Designing a nanobody against a Pelotomaculum sulfur transfer protein

A phenylalanine just ahead of a flexible glycine tail is the landmark of this site on the target, a sulfur transfer protein from Pelotomaculum. Nearby strands carry leucines and a tyrosine, making a largely hydrophobic surface. All structures and binding outcomes here are computational estimates, and none has been measured.

Target sequence: MVTVKLHTFLKKYHPAGGEVNRIEYRKGMTVQEVLEHLGLDAGAVGLILVNSRLARANCELAEGDAIDLYPVFGGG

Starting nanobody sequence: EVQLVESGGGQVETGGSLRLSCQASGSVSSIFITAWFRQRPGKEREFVATIVSSDGETTYGSSVKGRFTISRDNAKSTVYLQMNSLKPEDTAVYYCYALLRRGSSWGQGTQVTVSS

Folding the sequences together gives this model.
């Protein structure tokens, strides 16, 4: 399992997922796949943390990783 | 564009306090989130704290919660990190980070050294 915390405006766009989401881990899983699972466009996410470290969408995850997602403003 | 300048770093003994400042210039109204990260010797850059521009909501890393406080002064376009009860483990280069509507910006960092 990995856990995903949605911050600020991302919480507003995914109220059914609440503040924290749990996703089954799969070997080779990346942050990009987590975004797709949550229905989030990568362009709407500005800050990605994996275990409190700055990460990119192509970051490969491990079992039990904690992910924090913050939005980007703008884009229209 | 936004430029970030950190200040307030230095050397302090265990148990001491320091206050870091991050002054923003340029298109400061486009900053959505200001954050502090730090890079400890031999480690990757890690999250310390955030403050959201619109409502002032703050979030802290678990290792600093209860000891560090992020705050802001909008008139000065400045975000602060008050660091209390400092430990040798807090020794790091502290970086200011701004998330903008389009892109992001980093400061150059300020060294904090906590002696035992």
């Amino acid at each position: 399992m990995v856990t995903v915390k949605l911050h600020t405006f991302l919480k507003k766009y995914h109220p059914a997922g609440g503040e924290v989401n749990r996703i089954e881990y799969r070997k080779g899983m990346t942050v990009q796949e987590v975004l797709e699972h949550l229905g989030l466009d990568a362009g709407a996410v500005g800050l990605i943390l994996v275990n409190s470290r700055l990460a990119r969408a192509n970051c490969e995850l491990a079992e039990g990783d904690a992910i924090d997602l913050y939005p980007v403003f703008g884009g229209g | 564009e936004v430029q970030l300048v950190e200040s307030g770093g230095g050397q302090v003994e265990t148990g001491g306090s320091l206050r870091l400042s991050c002054q923003a210039s340029g298109s400061v109204s486009s900053i959505f989130i200001t954050a502090w990260f730090r890079q400890r010797p031999g480690k990757e850059r890690e999250f310390v704290a955030t403050i959201v521009s619109s409502d002032g909501e703050t979030t802290y890393g678990s290792s600093v919660k209860g000891r560090f406080t992020i705050s802001r002064d909008n008139a000065k376009s400045t975000v602060y990190l008050q660091m209390n009860s400092l430990k040798p483990e807090d020794t790091a280069v502290y970086y200011c980070y701004a998330l903008l509507r389009r892109g992001s910006s980093w400061g150059q960092g300020t060294q904090v050294t906590v002696s035992s």

Residues are numbered sequentially along each chain, not by an antibody scheme. In the starting model, the binder's CDR1 loop sets F32 against target P71 and F73, and I33 against target Y70. In CDR3, Y97 meets target L47 and L99 meets target G46. From the framework, F37 covers target L49 and L54, T50 touches target Y70, W106 rests on target L54, and E44 forms a salt bridge with target R53. Framework F47 lies against target L49 and S52, sharing a backbone hydrogen bond with the latter. This design is the first running best.

Round 1. Problem: Suppose F32Y is introduced into the binder. What happens to its predicted binding? Solution: Probably little change at all. In CDR1, F32 lies against target P71 and F73. Tyrosine keeps the aromatic ring and adds a hydroxyl, and it contacts target V72 and F73 while hydrogen bonding to the F73 backbone. The new bond may only repay the cost of taking that hydroxyl out of water. The mutation is not kept.

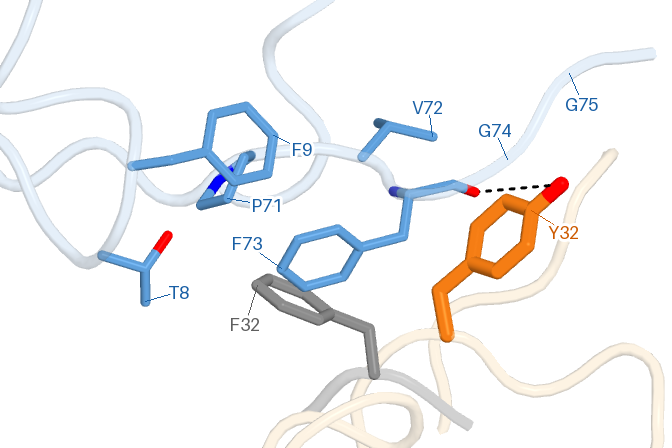
Binder mutation F32Y, with the old side chain gray and the new one orange, beside target residues in blue, including P71, V72 and F73. Dashes in these pictures mark polar contacts in a single prediction; a bond that most other predictions lack is treated as absent in the text.

Round 2. Problem: What is the predicted binding outcome of T59I/L99F? Solution: A reduction. T59 in CDR2 only grazes target H7 and Y70, while L99 in CDR3 sits on target G46. The variant cannot be placed reliably, so its contacts are unknown. A contact with glycine lies close to the target backbone and may leave little room for a rigid ring, but either mutation could be responsible. Both are dropped.

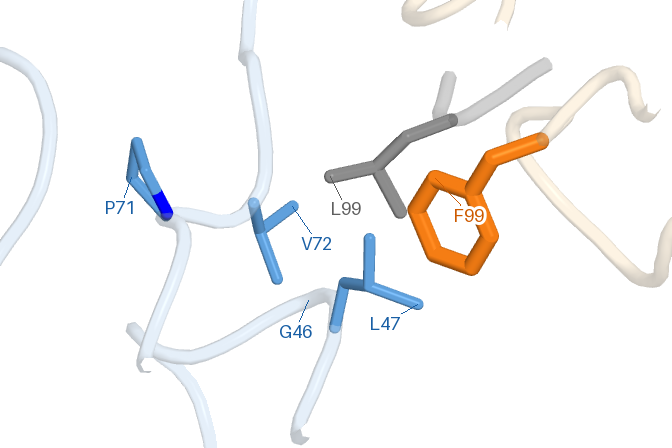
Binder mutation L99F with target G46, L47, P71 and V72.

Round 3. Problem: Does Y97K strengthen the binder's modelled hold on the target? Solution: No, binding is predicted to get weaker. Y97 in CDR3 rests against target L47, and no dependable arrangement emerges for the lysine variant. Trading a broad ring for a flexible, charged chain plausibly suits this leucine surface poorly. Y97 stays.

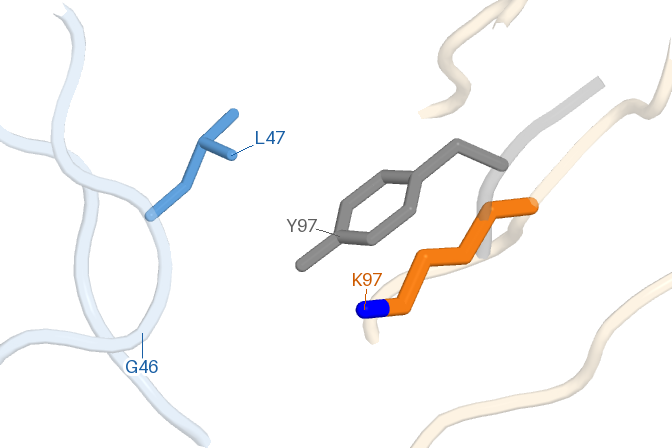
Binder mutation Y97K with target G46 and L47.

Round 4. Problem: True or false: the V52N variant is predicted to bind less tightly than the running best. Solution: False; predicted binding is roughly equal. V52 in CDR2 brushes target T8, and asparagine brushes target F73 instead. Neither side chain is much engaged, which may be why a polar amide can replace a small hydrophobic group with little effect. Valine is retained.

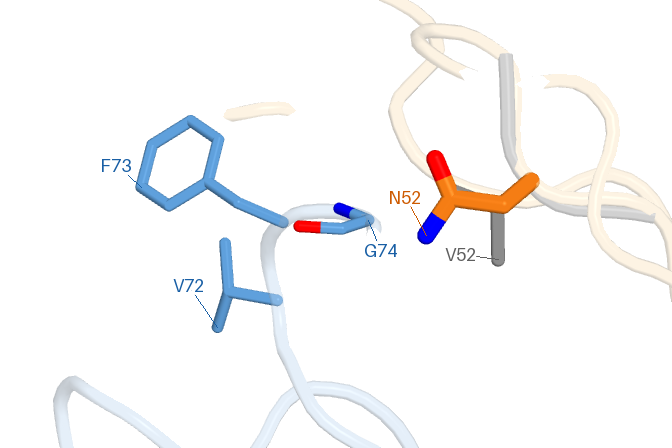
Binder mutation V52N, with the old binder laid onto the new pose, near target V72, F73 and G74.

Round 5. Problem: Is S54D an upgrade? Solution: No, the prediction is more of a sidegrade. S54 in CDR2 makes only marginal contact with target F9. The aspartate variant's position on the target is uncertain, so the contacts cannot show how the added negative charge is accommodated. The running best is unchanged.

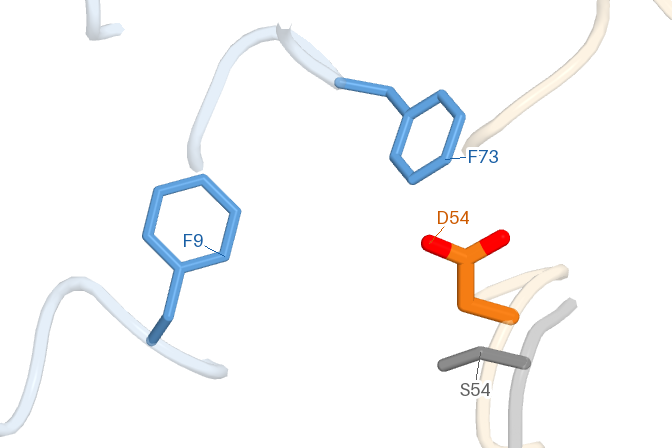
Binder mutation S54D with target F9 and F73.

Round 6. Problem: How does T59V/L99Y look for binding? Solution: Poor; predicted binding deteriorates. Binder T59 skims target H7 and Y70, and binder L99 meets target G46, but the variant has no trustworthy pose to compare. As in round 2, position 59 loses its hydroxyl while position 99 gains a ring. Crowding near target G46 is again plausible, though the effects cannot be separated. Neither mutation is kept.

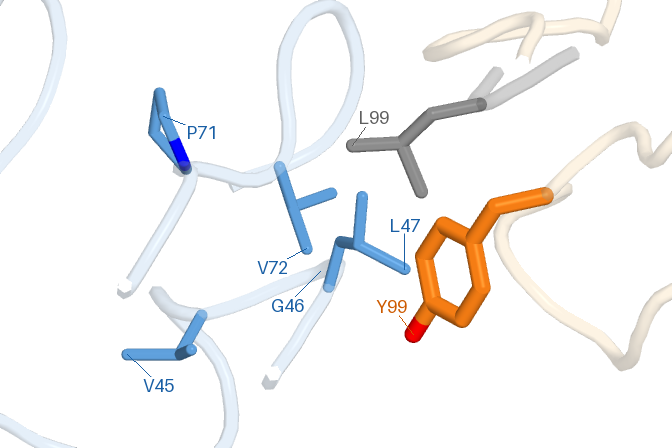
Binder mutation L99Y with target V45, G46, L47, P71 and V72.

Round 7. Problem: Suppose the binder carries T50I. What happens to its binding? Solution: Little change is expected. Framework T50 lies against target Y70, and the larger, nonpolar isoleucine also reaches target L47. Elsewhere, binder E57 gains contact with target T8, while binder W106 loses its contact with target L54. The gains and the loss may cancel, and T50 stays.

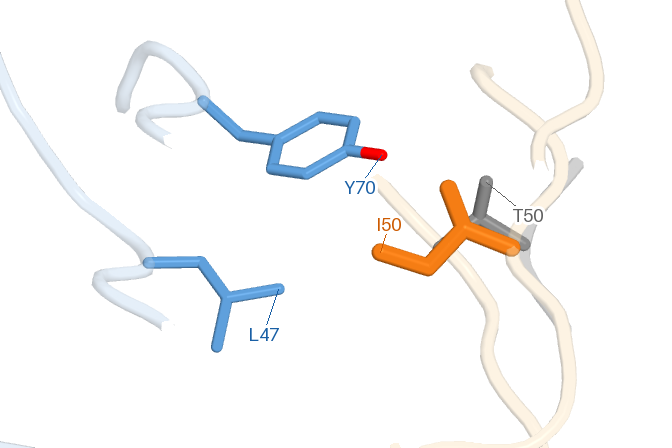
Binder mutation T50I with target L47 and Y70.

Round 8. Problem: What is the binding outcome of T50E? Solution: A predicted reduction. Threonine here touches target Y70, whereas the glutamate variant settles into no clear placement. Since isoleucine is tolerated, the loss of threonine's hydroxyl is an unlikely cause. More probably, a longer, charged side chain is costly to bury against the target's aromatic ring. The mutation is discarded.

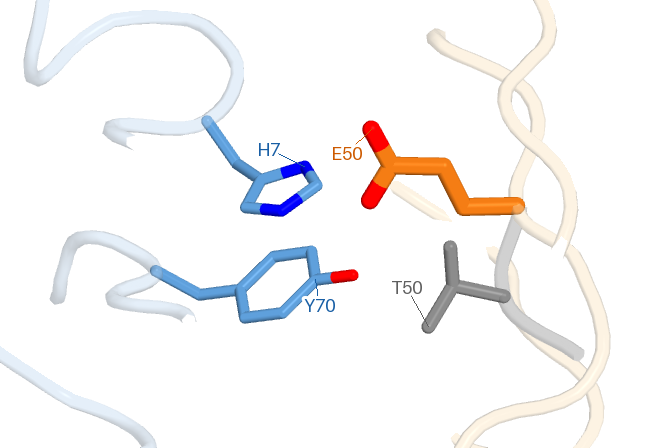
Binder mutation T50E with target H7 and Y70.

Round 9. Problem: Does I33V/L99Y strengthen the binder's predicted grip? Solution: No, the computed binding gets weaker. I33 in CDR1 contacts target Y70 and L99 contacts target G46; what their replacements touch is unresolved. Every pair with a ring at position 99 has now fared worse, which casts suspicion on the ring without isolating it. Shortening I33 could also cost hydrophobic contact. The starting design remains the running best.

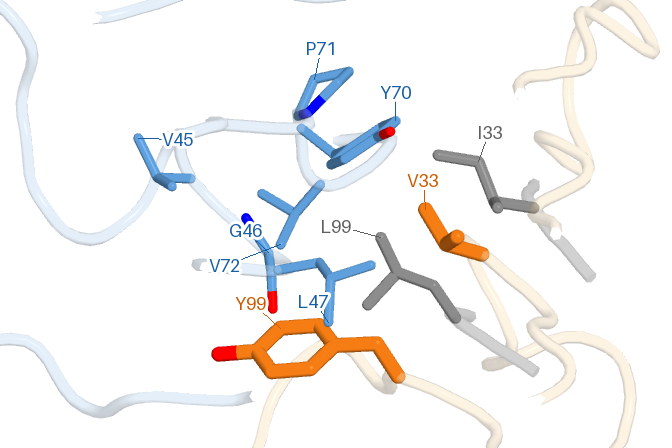
Binder mutations I33V/L99Y with target residues including G46, L47, Y70 and P71.

Round 10. Problem: True or false: the R101K/S104D variant is expected to bind less tightly than the running best. Solution: False; it is predicted to bind more tightly. In CDR3, R101 only grazes target V72 and F73, and the lysine makes no lasting contact. Neither serine nor aspartate at 104 steadily touches the target. Elsewhere, binder E57 now meets target T8, binder T59 settles on target Y70 and binder Y97 reaches target L54, while binder I33 eases off Y70. The pair may shift the loop or the binder's seating, but direct contacts do not explain the gain, and neither mutation can be credited alone. Both are carried forward.

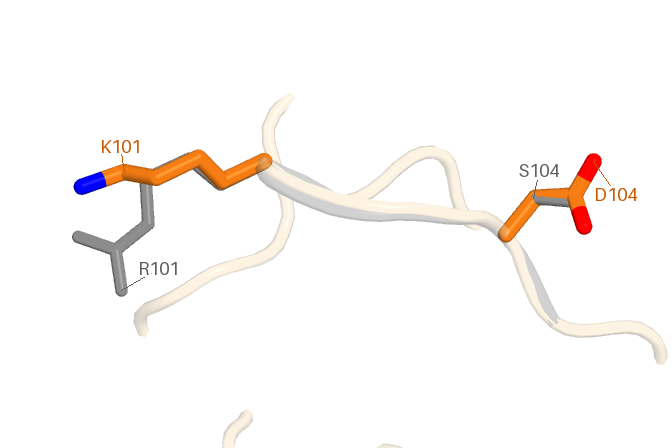
Binder mutations R101K/S104D, with the old binder laid onto the new pose and no target residue close enough to be drawn.

Round 11. Problem: Is Y97V an upgrade? Solution: No, it is predicted to be a severe downgrade. In the new running best, Y97 lies against target L54, and the valine variant cannot be positioned with confidence. Valine is hydrophobic but short, so the position seems to need tyrosine's reach or broad face as well as nonpolar character. Y97 is retained.

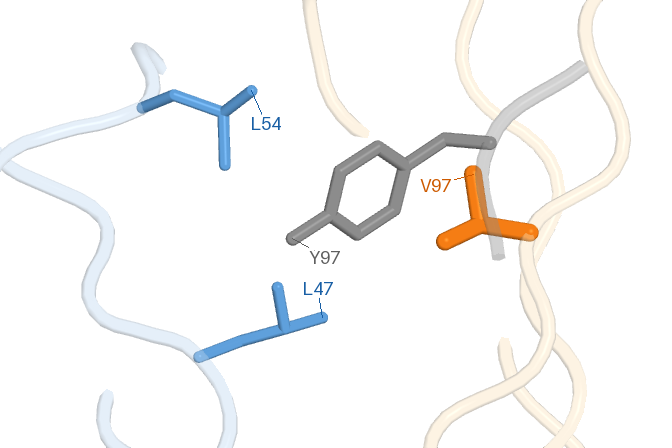
Binder mutation Y97V with target L47 and L54.

Round 12. Problem: How does T59S/Y97H look for binding? Solution: Very poor; modelled binding deteriorates sharply. Binder T59 rests on target Y70 and binder Y97 on target L54, and the variant yields no reliable complex. Histidine offers a smaller, more polar ring. Rounds 3 and 11 make it the likelier culprit, although the serine may contribute. Both mutations are dropped.

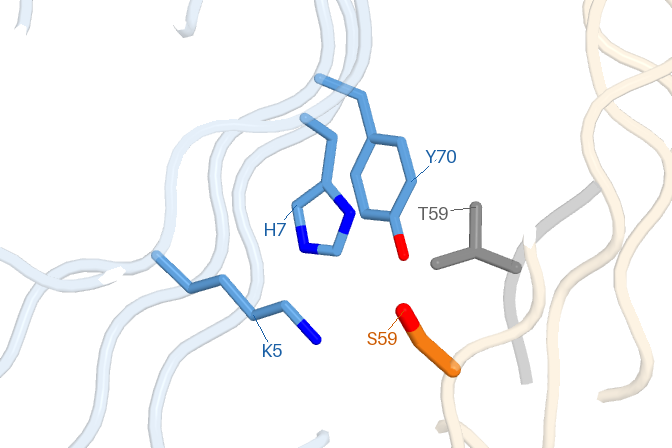
Binder mutation T59S with target K5, H7 and Y70.

Round 13. Problem: Suppose I33V is introduced alone. What happens to predicted binding? Solution: It likely weakens. In the running best, I33 makes only glancing contact with target Y70 and P71, and the valine variant's placement is uncertain. Such light contacts do not explain the loss, though isoleucine's extra carbon may help support CDR1. The result also warns against blaming round 9 entirely on L99Y. I33 stays.

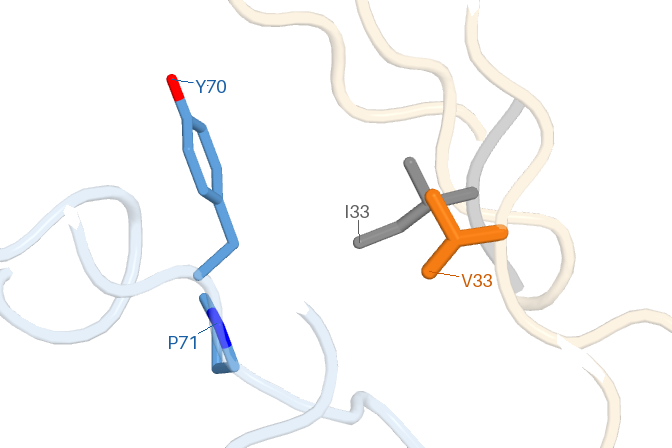
Binder mutation I33V with target Y70 and P71.

Round 14. Problem: What is the binding outcome of T59G? Solution: A large predicted improvement. T59 in CDR2 presses against target Y70, whereas glycine hardly touches it, and binder T50 gains contact with target L47. Removing the side chain may give Y70 room, or free the binder's backbone so that neighbouring residues seat better. The earlier replacements at 59 all retain a side chain and come with a second mutation, so they do not test this idea. T59G joins the running best.

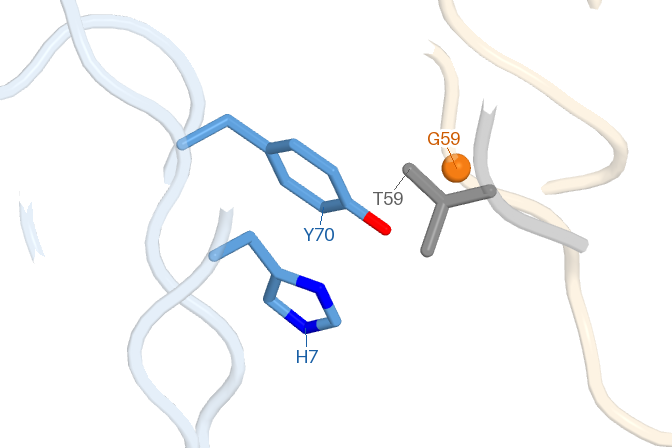
Binder mutation T59G with target H7 and Y70.

Round 15. Problem: Does E57Y strengthen the binder's computed hold on the target? Solution: No, predicted binding stays roughly where it is. E57 in CDR2 contacts target T8. Tyrosine spreads across target H7, T8 and Y70 and hydrogen bonds to H7, while binder D55 reaches target G74. However, binder F47 loses target Y70 and binder Y97 loses target L47. The new contacts seem to be paid for on the hydrophobic strands, and E57 is kept.

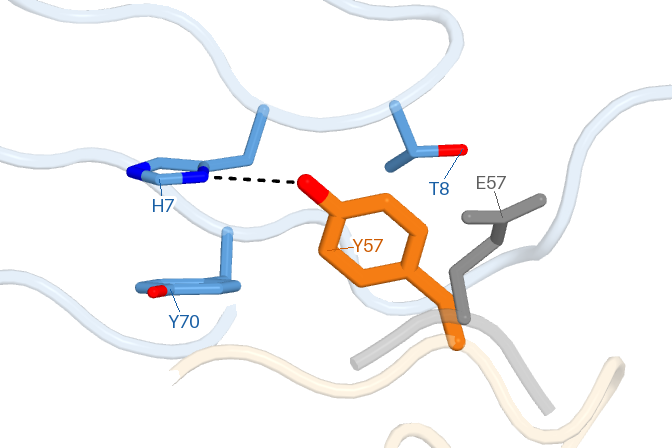
Binder mutation E57Y with target H7, T8 and Y70.

Round 16. Problem: True or false: the Y97R variant is predicted to bind less tightly than the running best. Solution: True, and the predicted loss is large. Y97 now spans target L47 and L54, while the arginine variant has no well-defined pose. Arginine has ample length, but like lysine it brings a positive charge to a nonpolar patch, probably a poor substitute for the ring. Tyrosine remains.

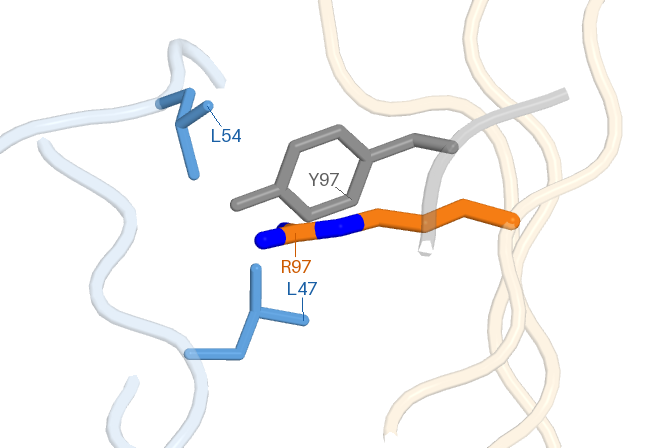
Binder mutation Y97R with target L47 and L54.

Round 17. Problem: Is V52I an upgrade? Solution: Yes, a predicted upgrade. In the running best, V52 of CDR2 lies against target F73. Isoleucine keeps that contact and extends to target P71. Nearby, binder D55 gains contact with target G74 and a hydrogen bond to the backbone of target G75. The extra carbon plausibly fills space beside the proline and phenylalanine rings and helps align CDR2 with the tail. V52I is carried forward.

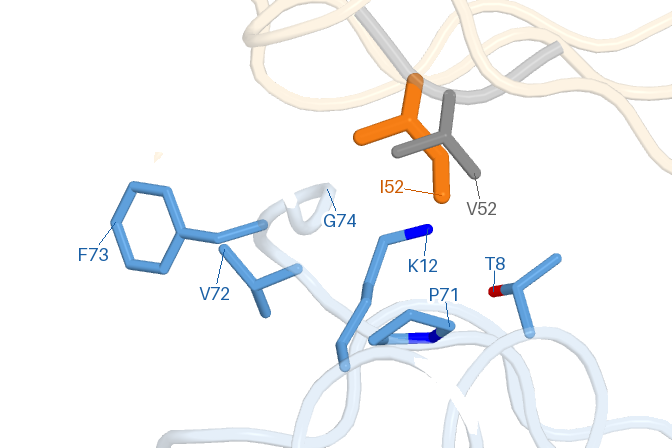
Binder mutation V52I with target residues including P71, V72, F73 and G74.

The best design overall carries V52I/T59G/R101K/S104D. It is predicted to bind far better than the starting nanobody, with moderate confidence in its modelled interface.

Final sequence: EVQLVESGGGQVETGGSLRLSCQASGSVSSIFITAWFRQRPGKEREFVATIISSDGETGYGSSVKGRFTISRDNAKSTVYLQMNSLKPEDTAVYYCYALLKRGDSWGQGTQVTVSS

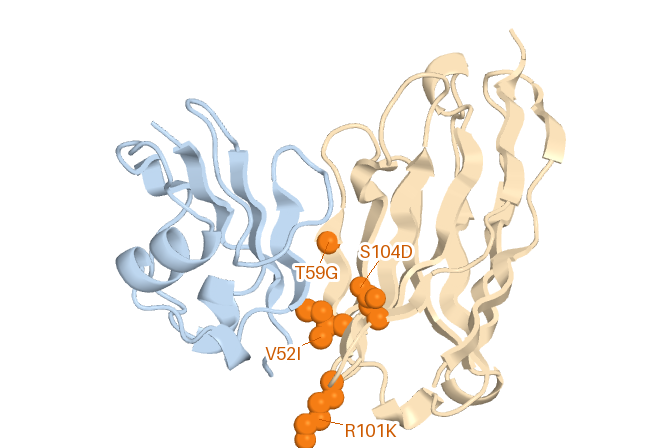
The whole final complex, with the target pale blue, the binder pale orange and the side chains that differ from the start shown as orange spheres.

For this target, the predictions favor aromatic and aliphatic side chains over its leucines. Binder Y97 spans target L47 and L54, and the charged or short replacements tried there all fare worse. Binder F37, F47 and W106 between them cover target L47, L49, L54 and Y70, and binder E44 pairs with target R53, though no round tests these framework residues. Binder I33 and L99 sit against target G46, while position 50 accepts uncharged threonine or isoleucine beside target L47 and Y70.

Toward the target's tail, the predictions favor isoleucine at binder position 52 against P71 and F73, with polar binder S54 and D55 hydrogen bonding to the backbone of target G74 and G75. Either phenylalanine or tyrosine serves at binder position 32. Glycine is favored at position 59 beside target Y70, and K101 with D104 is favored as a pair, apparently indirectly. The predictions advise against glutamate at 50, shortening I33 and giving up Y97, and more tentatively against an aromatic ring at 99.